A minibinder for a HicB-like antitoxin

The target is a HicB-like antitoxin domain-containing protein from Lactobacillaceae.

Target sequence: MRLVSYSAVFDDILNEPGHYTVTFPDVPGAITDGDSFAAAIFNAQTALGLMLYDQTTLPAVTAQRDIEAANPGKLVTTVAVDLEAAQTQVQVVSVKKNTRIPADIAKQAEAEGINFSAVLTAALKQKLEQEH

Starting binder sequence: GEDEGIERRVYYIEVDGEEFRVEVEIDERSGIATVVARLVDDEDDDVEMVTFPVDIRDSRRSREDLIRLGIEQAIEELKKRLRER

The two are predicted to dock like this:
């Protein structure tokens, strides 16, 4: 069990009543929503895990009171996730990692309309089959 | 196939005189919109990319807003990484 926590900001200004958009000021890319505050908090745990499960260096944690001060009028609460549990959950879904690709290859793939995500998935599946 | 519930989009977005290519893959089965951003015409030998897995499982009416937020955050993270390399 590897517990971490970050403050989430819940924004309902442009949504229907009871619908919240969730972001994490300390964790760019952890984005979700919910049709209730309870659903938004629950989904926030998953979004946090999706971003952090494979990171060696975790983002610094900003105190909740400082995030509240920076987001007047918005709901703020702290959300925890077990990163070991999140890693298991992520293996069920297709999730791309941050990568670096040789520039000439990236440009040629773009010119040909190649979808990087699809090619990576197909190449990994082929490699896994060849190991048998 | 479209019957597998996967939609792919490509955006070219200019920010502060730099052009970014953003690829979004929407997987309806997982409920994840994967956002991948890179700098167009990056002069580095290896292209830096940022990949964000935006959670849209419950986002029937706000999906486009979540994807927009993911694109904005991915570009900002990429700009940060480019400044640091």
């Amino acid at each position: 069990m590897r517990l971490v926590s970050y403050s989430a900001v819940f924004d309902d200004i442009l949504n229907e009543p009871g619908h919240y958009t969730v972001t994490f000021p300390d964790v760019p890319g952890a984005i979700t929503d919910g049709d209730s505050f309870a659903a938004a908090i629950f989904n926030a745990q998953t979004a946090l895990g999706l971003m952090l499960y494979d990171q060696t260096t975790l983002p610094a944690v900003t105190a909740q009171r400082d995030i509240e001060a920076a987001n007047p009028g918005k709901l703020v609460t702290t959300v925890a996730v077990d990163l070991e549990a999140a890693q298991t959950q992520v293996q069920v879904v297709s999730v791309k990692k941050n990568t670096r690709i040789p520039a000439d290859i990236a440009k040629q793939a773009e010119a040909e309309g190649i979808n990087f995500s699809a090619v990576l998935t197909a190449a990994l599946k082929q490699k896994l089959e060849q190991e048998h | 196939g479209e019957d597998e519930g996967i939609e792919r989009r490509v955006y070219y977005i200019e920010v502060d005189g730099e052009e970014f290519r953003v690829e979004v893959e929407i997987d309806e089965r997982s409920g994840i919109a994967t956002v991948v951003a890179r700098l167009v015409d990056d002069e580095d030998d290896d292209v830096e990319m940022v990949t964000f897995p935006v959670d849209i499982r419950d986002s029937r009416r706000s999906r486009e807003d979540l994807i927009r937020l993911g694109i904005e955050q991915a570009i900002e993270e990429l700009k940060k990484r480019l400044r640091e390399r």

Every structure and binding effect described here is a computed estimate, plausible perhaps, but never measured.

What happens when the binder receives R21Y/S30D? This mutant is predicted to bind far worse than the starting design, our first incumbent. R21, on the binder's second strand, forms a salt bridge with target E110, while loop residue S30 only grazes target V93. Tyrosine cannot supply that positive charge, but the mutant has no reliable docked arrangement to inspect, and either mutation could be responsible.

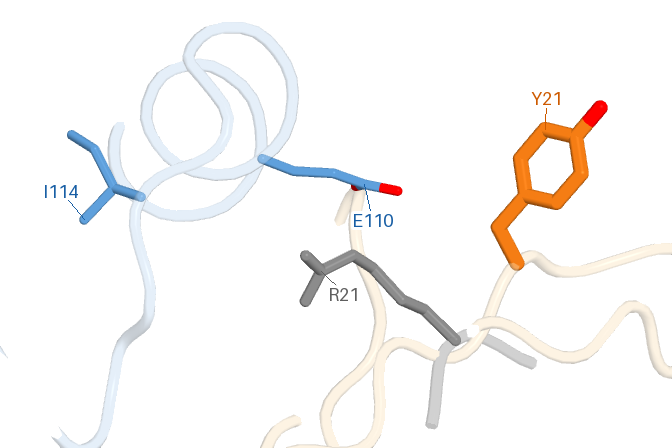
R21Y near target E110 and I114, overlaid on the incumbent's pose, with the old side chain gray, the new one orange and target residues blue. In every panel, a dashed line is a polar contact in that particular model; the text counts only contacts that most of the models share.

How does R81S fare on its own? It is a much poorer predicted binder. R81 lies on the binder's helix and just brushes target N98, yet with serine there the complex becomes uncertain. So faint a contact does not explain the result.

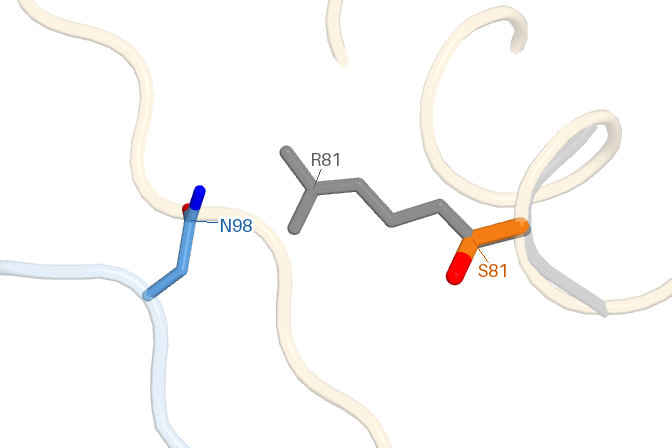
R81S near target N98, overlaid on the incumbent's pose.

What about Q73L/R81T? Predicted binding is again far worse. Q73, also on the helix, hydrogen-bonds to the backbone of target G29 and rests against target I31. Leucine could keep the nonpolar contact but not the hydrogen bond. No dependable placement emerges, and since replacing R81 alone is already costly, Q73L cannot be singled out.

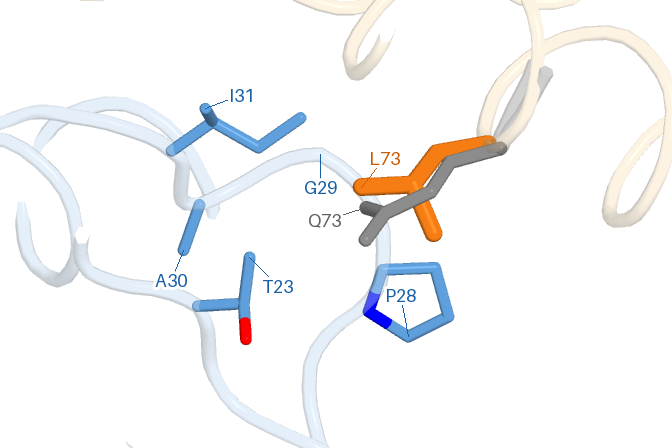
Q73L near target P28, G29 and I31, overlaid on the incumbent's pose.

What does F52N do? The mutant is predicted to bind much worse. F52, on the binder's fourth strand, lays its ring against target P28, G29 and M51, a largely nonpolar patch. Asparagine is smaller and polar, so it probably leaves the patch poorly covered, and the binder no longer docks convincingly.

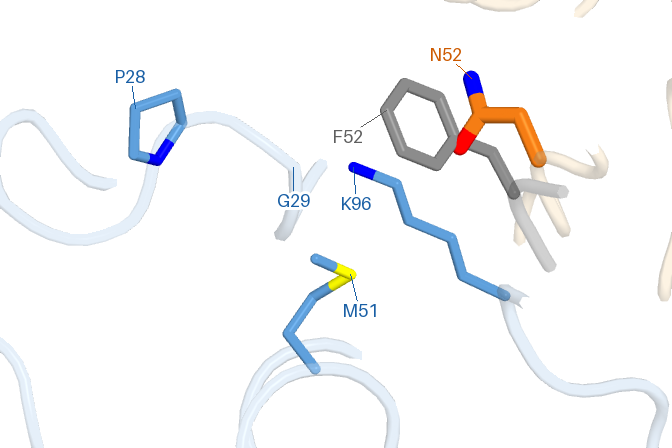
F52N with target P28, G29, M51 and K96.

How does Y12Q/E25D compare with the incumbent? It is a far poorer predicted binder, and its position on the target is unresolved. Y12, on the first strand, has no consistent target contact, and E25, on the second, only skims target S117 and A118. These contacts offer no explanation, though losing an aromatic strand residue might unsettle the binder's own fold.

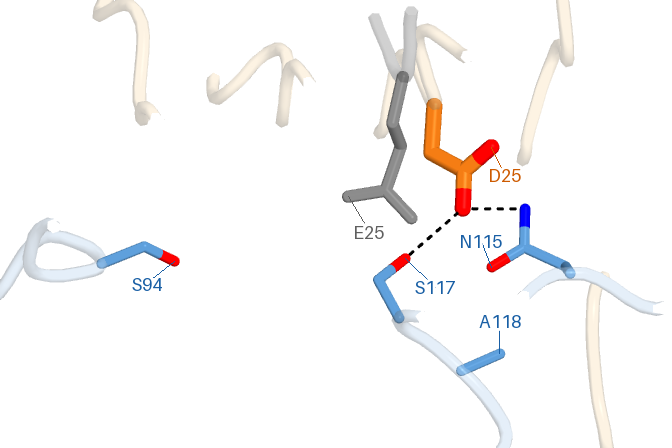
E25D with target S94, N115, S117 and A118.

And E48Y/L69F? The pair is predicted to bind far worse. Loop residue E48 forms a salt bridge with target R100, and helix residue L69 sits against target I31. Tyrosine removes the charge, while phenylalanine may be too bulky for leucine's place. With no trustworthy complex to examine, the two effects cannot be separated.

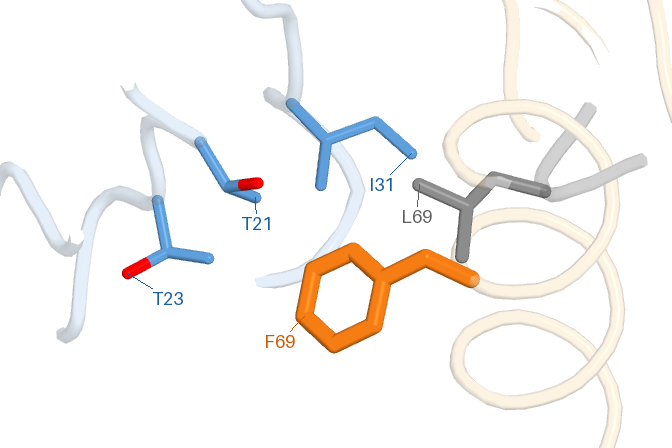
L69F with target T21, T23 and I31.

What comes of T34E/S59A? Predicted binding is about the same, and the incumbent stays. T34, on the third strand, lies against target K96, whereas the new glutamate finds no lasting partner despite its complementary charge. In the loop before the helix, S59 hydrogen-bonds to target D33, which alanine merely grazes. Both contacts appear dispensable, unless the two mutations offset each other.

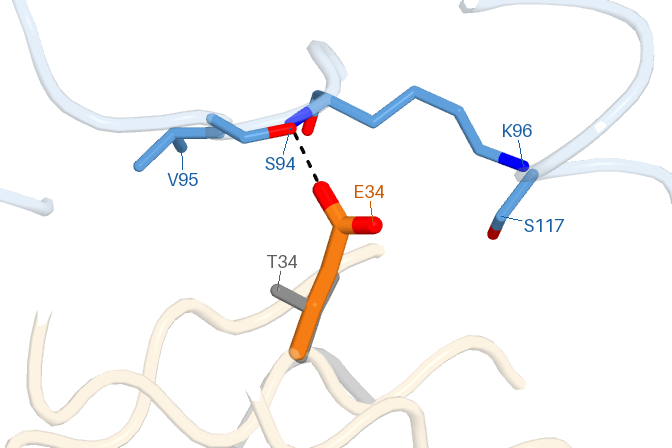
T34E with target S94, V95, K96 and S117.

Does E25L/D46Q change anything? Yes, it is a much poorer predicted binder, with no credible docking. E25 makes only glancing contact with target S117 and A118, as loop residue D46 does with target R100 through A103. Each mutation removes a negative charge, but these slight contacts leave the size of the loss unexplained.

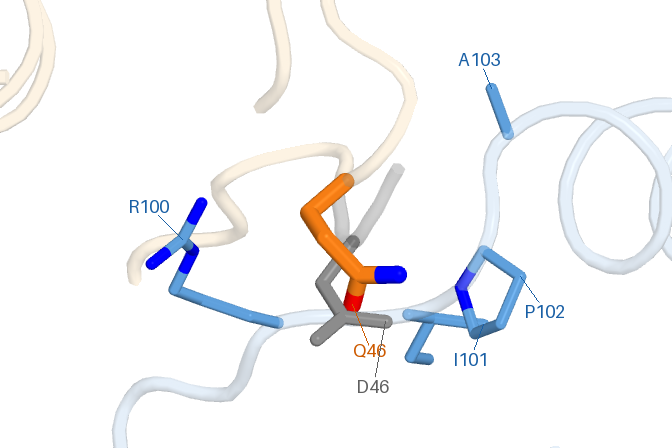
D46Q with target R100, I101, P102 and A103.

What is the effect of S30R? This mutant is predicted to bind better and becomes the incumbent. The loop serine brushes target V93, while the longer arginine brushes target S94 and K97. Elsewhere, binder R61 stops packing against target E16. The gain belongs to this single mutation, but no strong new contact accounts for it.

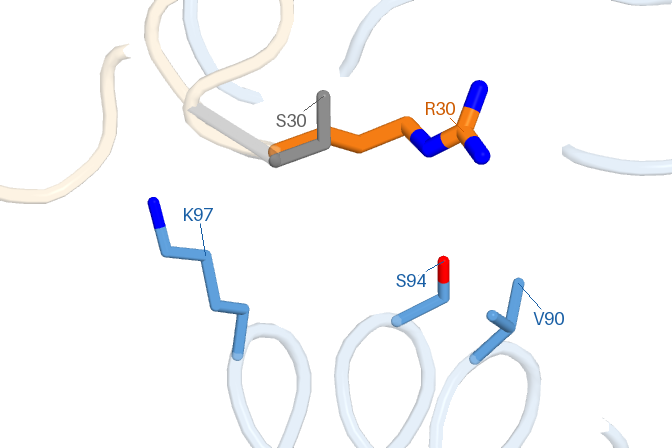
S30R with target V90, S94 and K97, the old binder overlaid on the new pose.

What happens with V47P/D55Y? The result is a far better predicted binder, and both mutations join S30R in the new incumbent. Loop position 47 has no consistent target contact just before or after the change. D55, on the fourth strand, makes a backbone-to-backbone hydrogen bond with target I31, and both packs against and hydrogen-bonds to target T32.

Y55 keeps the backbone pairing, bonds to target T32 through its own backbone, and extends its packing to N43, T46, A47 and L50 on a target helix. The binder's pose shifts as well. A broad ring bridging the target's strand and helix is a plausible source of the gain, though this pair alone cannot exclude a contribution from proline.

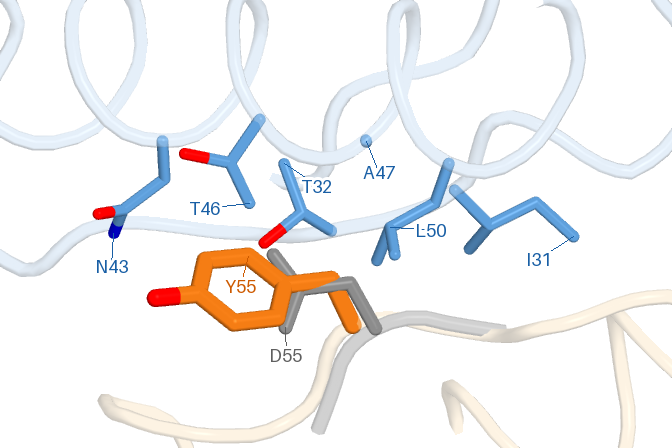
D55Y with target I31, T32, N43, T46, A47 and L50.

Where does Y55S/L66Y stand against this incumbent? It is predicted to bind far worse. Serine is too short to reproduce the contacts of Y55 along the target helix. L66, on the binder's helix, fits against target I31, T32 and D33, where tyrosine may crowd the interface. The mutant has no reliable placement, and either change could be the cause.

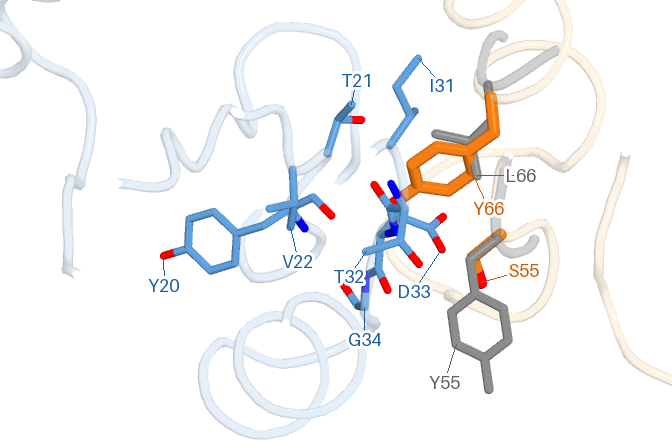
Y55S/L66Y near target T21, I31, T32 and D33, overlaid on the incumbent's pose.

How about F52Q/L66R? This is a much poorer predicted binder, and its docking is uncertain. F52 covers target P28, G29 and M51, and L66 covers target I31 through D33. Arginine might seem a match for target D33, but the pair trades two hydrophobic packing residues for polar ones. The loss resembles that of F52N, so it says little about L66R itself.

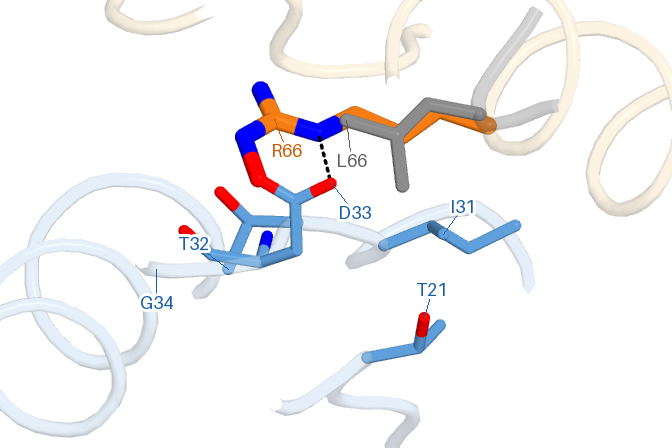
L66R with target T21, I31, T32 and D33.

What does P53F/R57T bring? The mutant is predicted to bind far worse. At position 53 on the fourth strand, phenylalanine contacts target L50 and M51 just as proline does. In the following loop, R57 only skims target N43, whereas threonine packs against it and hydrogen-bonds to target D33. Binder R61 also regains its packing on target E16. These added contacts do not explain the decline, although the pose shifts, perhaps to accommodate the larger ring.

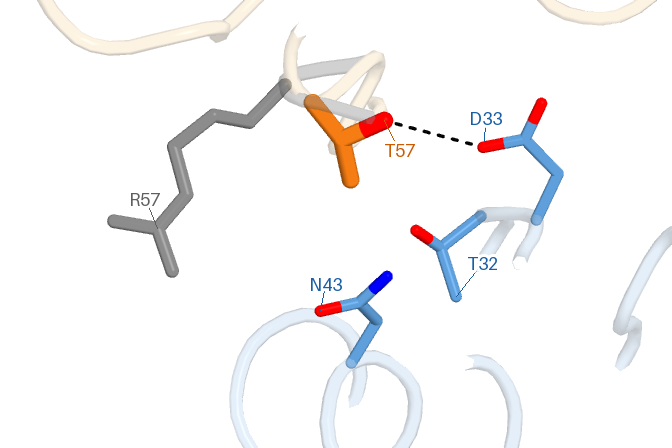
R57T with target T32, D33 and N43, the old binder overlaid on the new pose.

What if G70V is made alone? Predicted binding is much worse. G70, on the binder's helix, scarcely reaches target I31, and valine packs against it directly. However, binder V54 loses its contact with target I31, and Y55 loses both its backbone pairing with that residue and its packing on target T32. The branched side chain seems to act as a wedge, gaining one contact while pushing the fourth strand away.

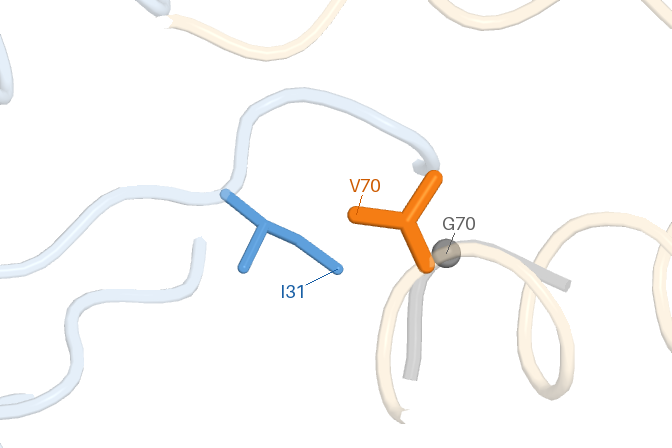
G70V with target I31.

How does F52W turn out? It is a far poorer predicted binder, with no convincing complex. Tryptophan preserves the aromatic character that F52 brings to target P28, G29 and M51, but it is larger and carries a polar NH. Together with the asparagine and glutamine mutants, this suggests that the patch selects for size and shape as well as hydrophobicity.

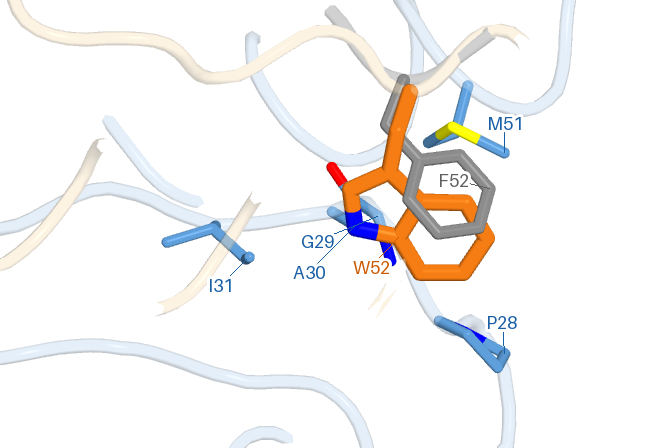
F52W near target P28, G29, I31 and M51, overlaid on the incumbent's pose.

What follows from Y55N? The mutant is predicted to bind much worse. Asparagine retains the backbone bonds to target I31 and T32 and the packing on target T32 and A47. It even adds hydrogen bonds to target T32 and the backbone of target N43, but gives up packing on target N43, T46 and L50. Since binder P47 is still present, this isolates the value of tyrosine, whose broad coverage appears to outweigh extra hydrogen bonds.

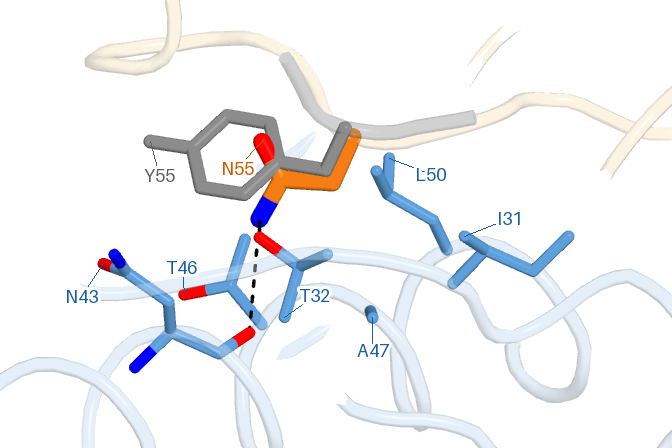
Y55N with target I31, T32, N43, T46, A47 and L50.

And S59E? It is a much poorer predicted binder. In the incumbent, this loop serine lightly touches target D33, and glutamate makes no stable target contact. Losing that touch seems insufficient, because alanine was tolerated earlier alongside T34E. Repulsion between the added negative charge and target D33 is a possible reason.

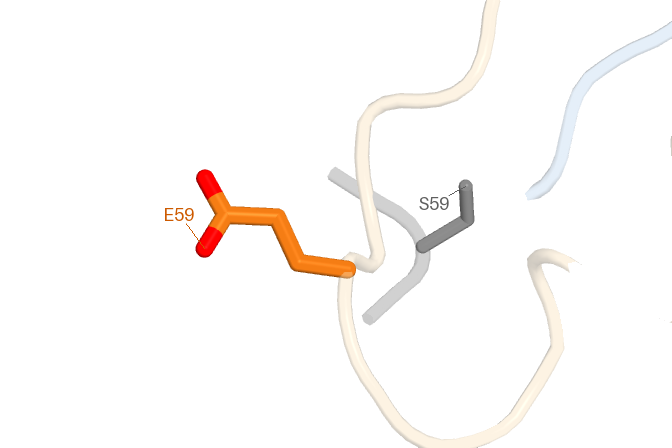
S59E, with the old binder overlaid on the new pose and no target residue close enough to draw.

What is the result of P53N? This mutant is predicted to bind worse. P53 nestles against target L50 and M51, while asparagine only brushes those two and target G29 and K96. A polar amide probably suits this hydrophobic surface less well than proline's compact ring, which also restrains the backbone.

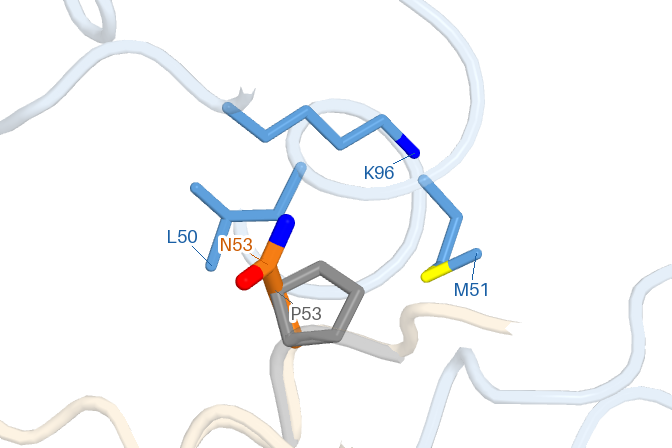
P53N with target L50, M51 and K96, the old binder overlaid on the new pose.

The best design overall carries S30R/V47P/D55Y. It is predicted to bind far better than the starting design, and its interface is modelled with confidence.

Final binder sequence: GEDEGIERRVYYIEVDGEEFRVEVEIDERRGIATVVARLVDDEDDDPEMVTFPVYIRDSRRSREDLIRLGIEQAIEELKKRLRER

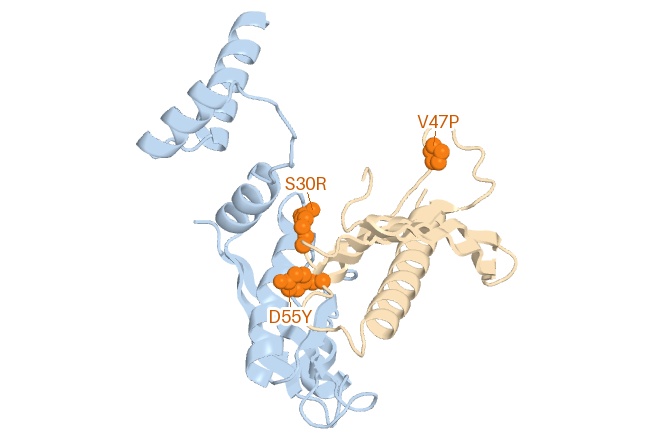
The final complex, with the target pale blue, the binder pale orange and the side chains that differ from the start as orange spheres.

What does this target want from a binder? The predictions favor a strand that pairs with the backbone at target I31 and covers the neighboring nonpolar surface. On the binder, that means phenylalanine at 52 against target P28, G29 and M51, compact proline at 53 against target L50 and M51, and tyrosine at 55 reaching from target T32 to the helix bearing N43 through L50. Binder I32 also contacts target L50, while binder V54, L66, L69 and Q73 surround target I31, with glycine at 70 apparently leaving the necessary room.

Polar contacts complete the modelled interface: binder Q73 bonds to the backbone of target G29, binder S62 bonds to target D33, and binder R61 forms salt bridges with target E16 and D35. None of the three is tested alone. Arginine at binder position 30 is favored for reasons the contacts leave unclear, and the starting design's salt bridges to target R100 and E110 are absent from the final interface.

The predictions argue against polar replacements at binder positions 52 and 53, a smaller polar residue at 55, extra bulk at 52 or 70, and a negative charge at 59. Here, a close fit around target I31, L50 and M51 appears to matter more than adding contacts.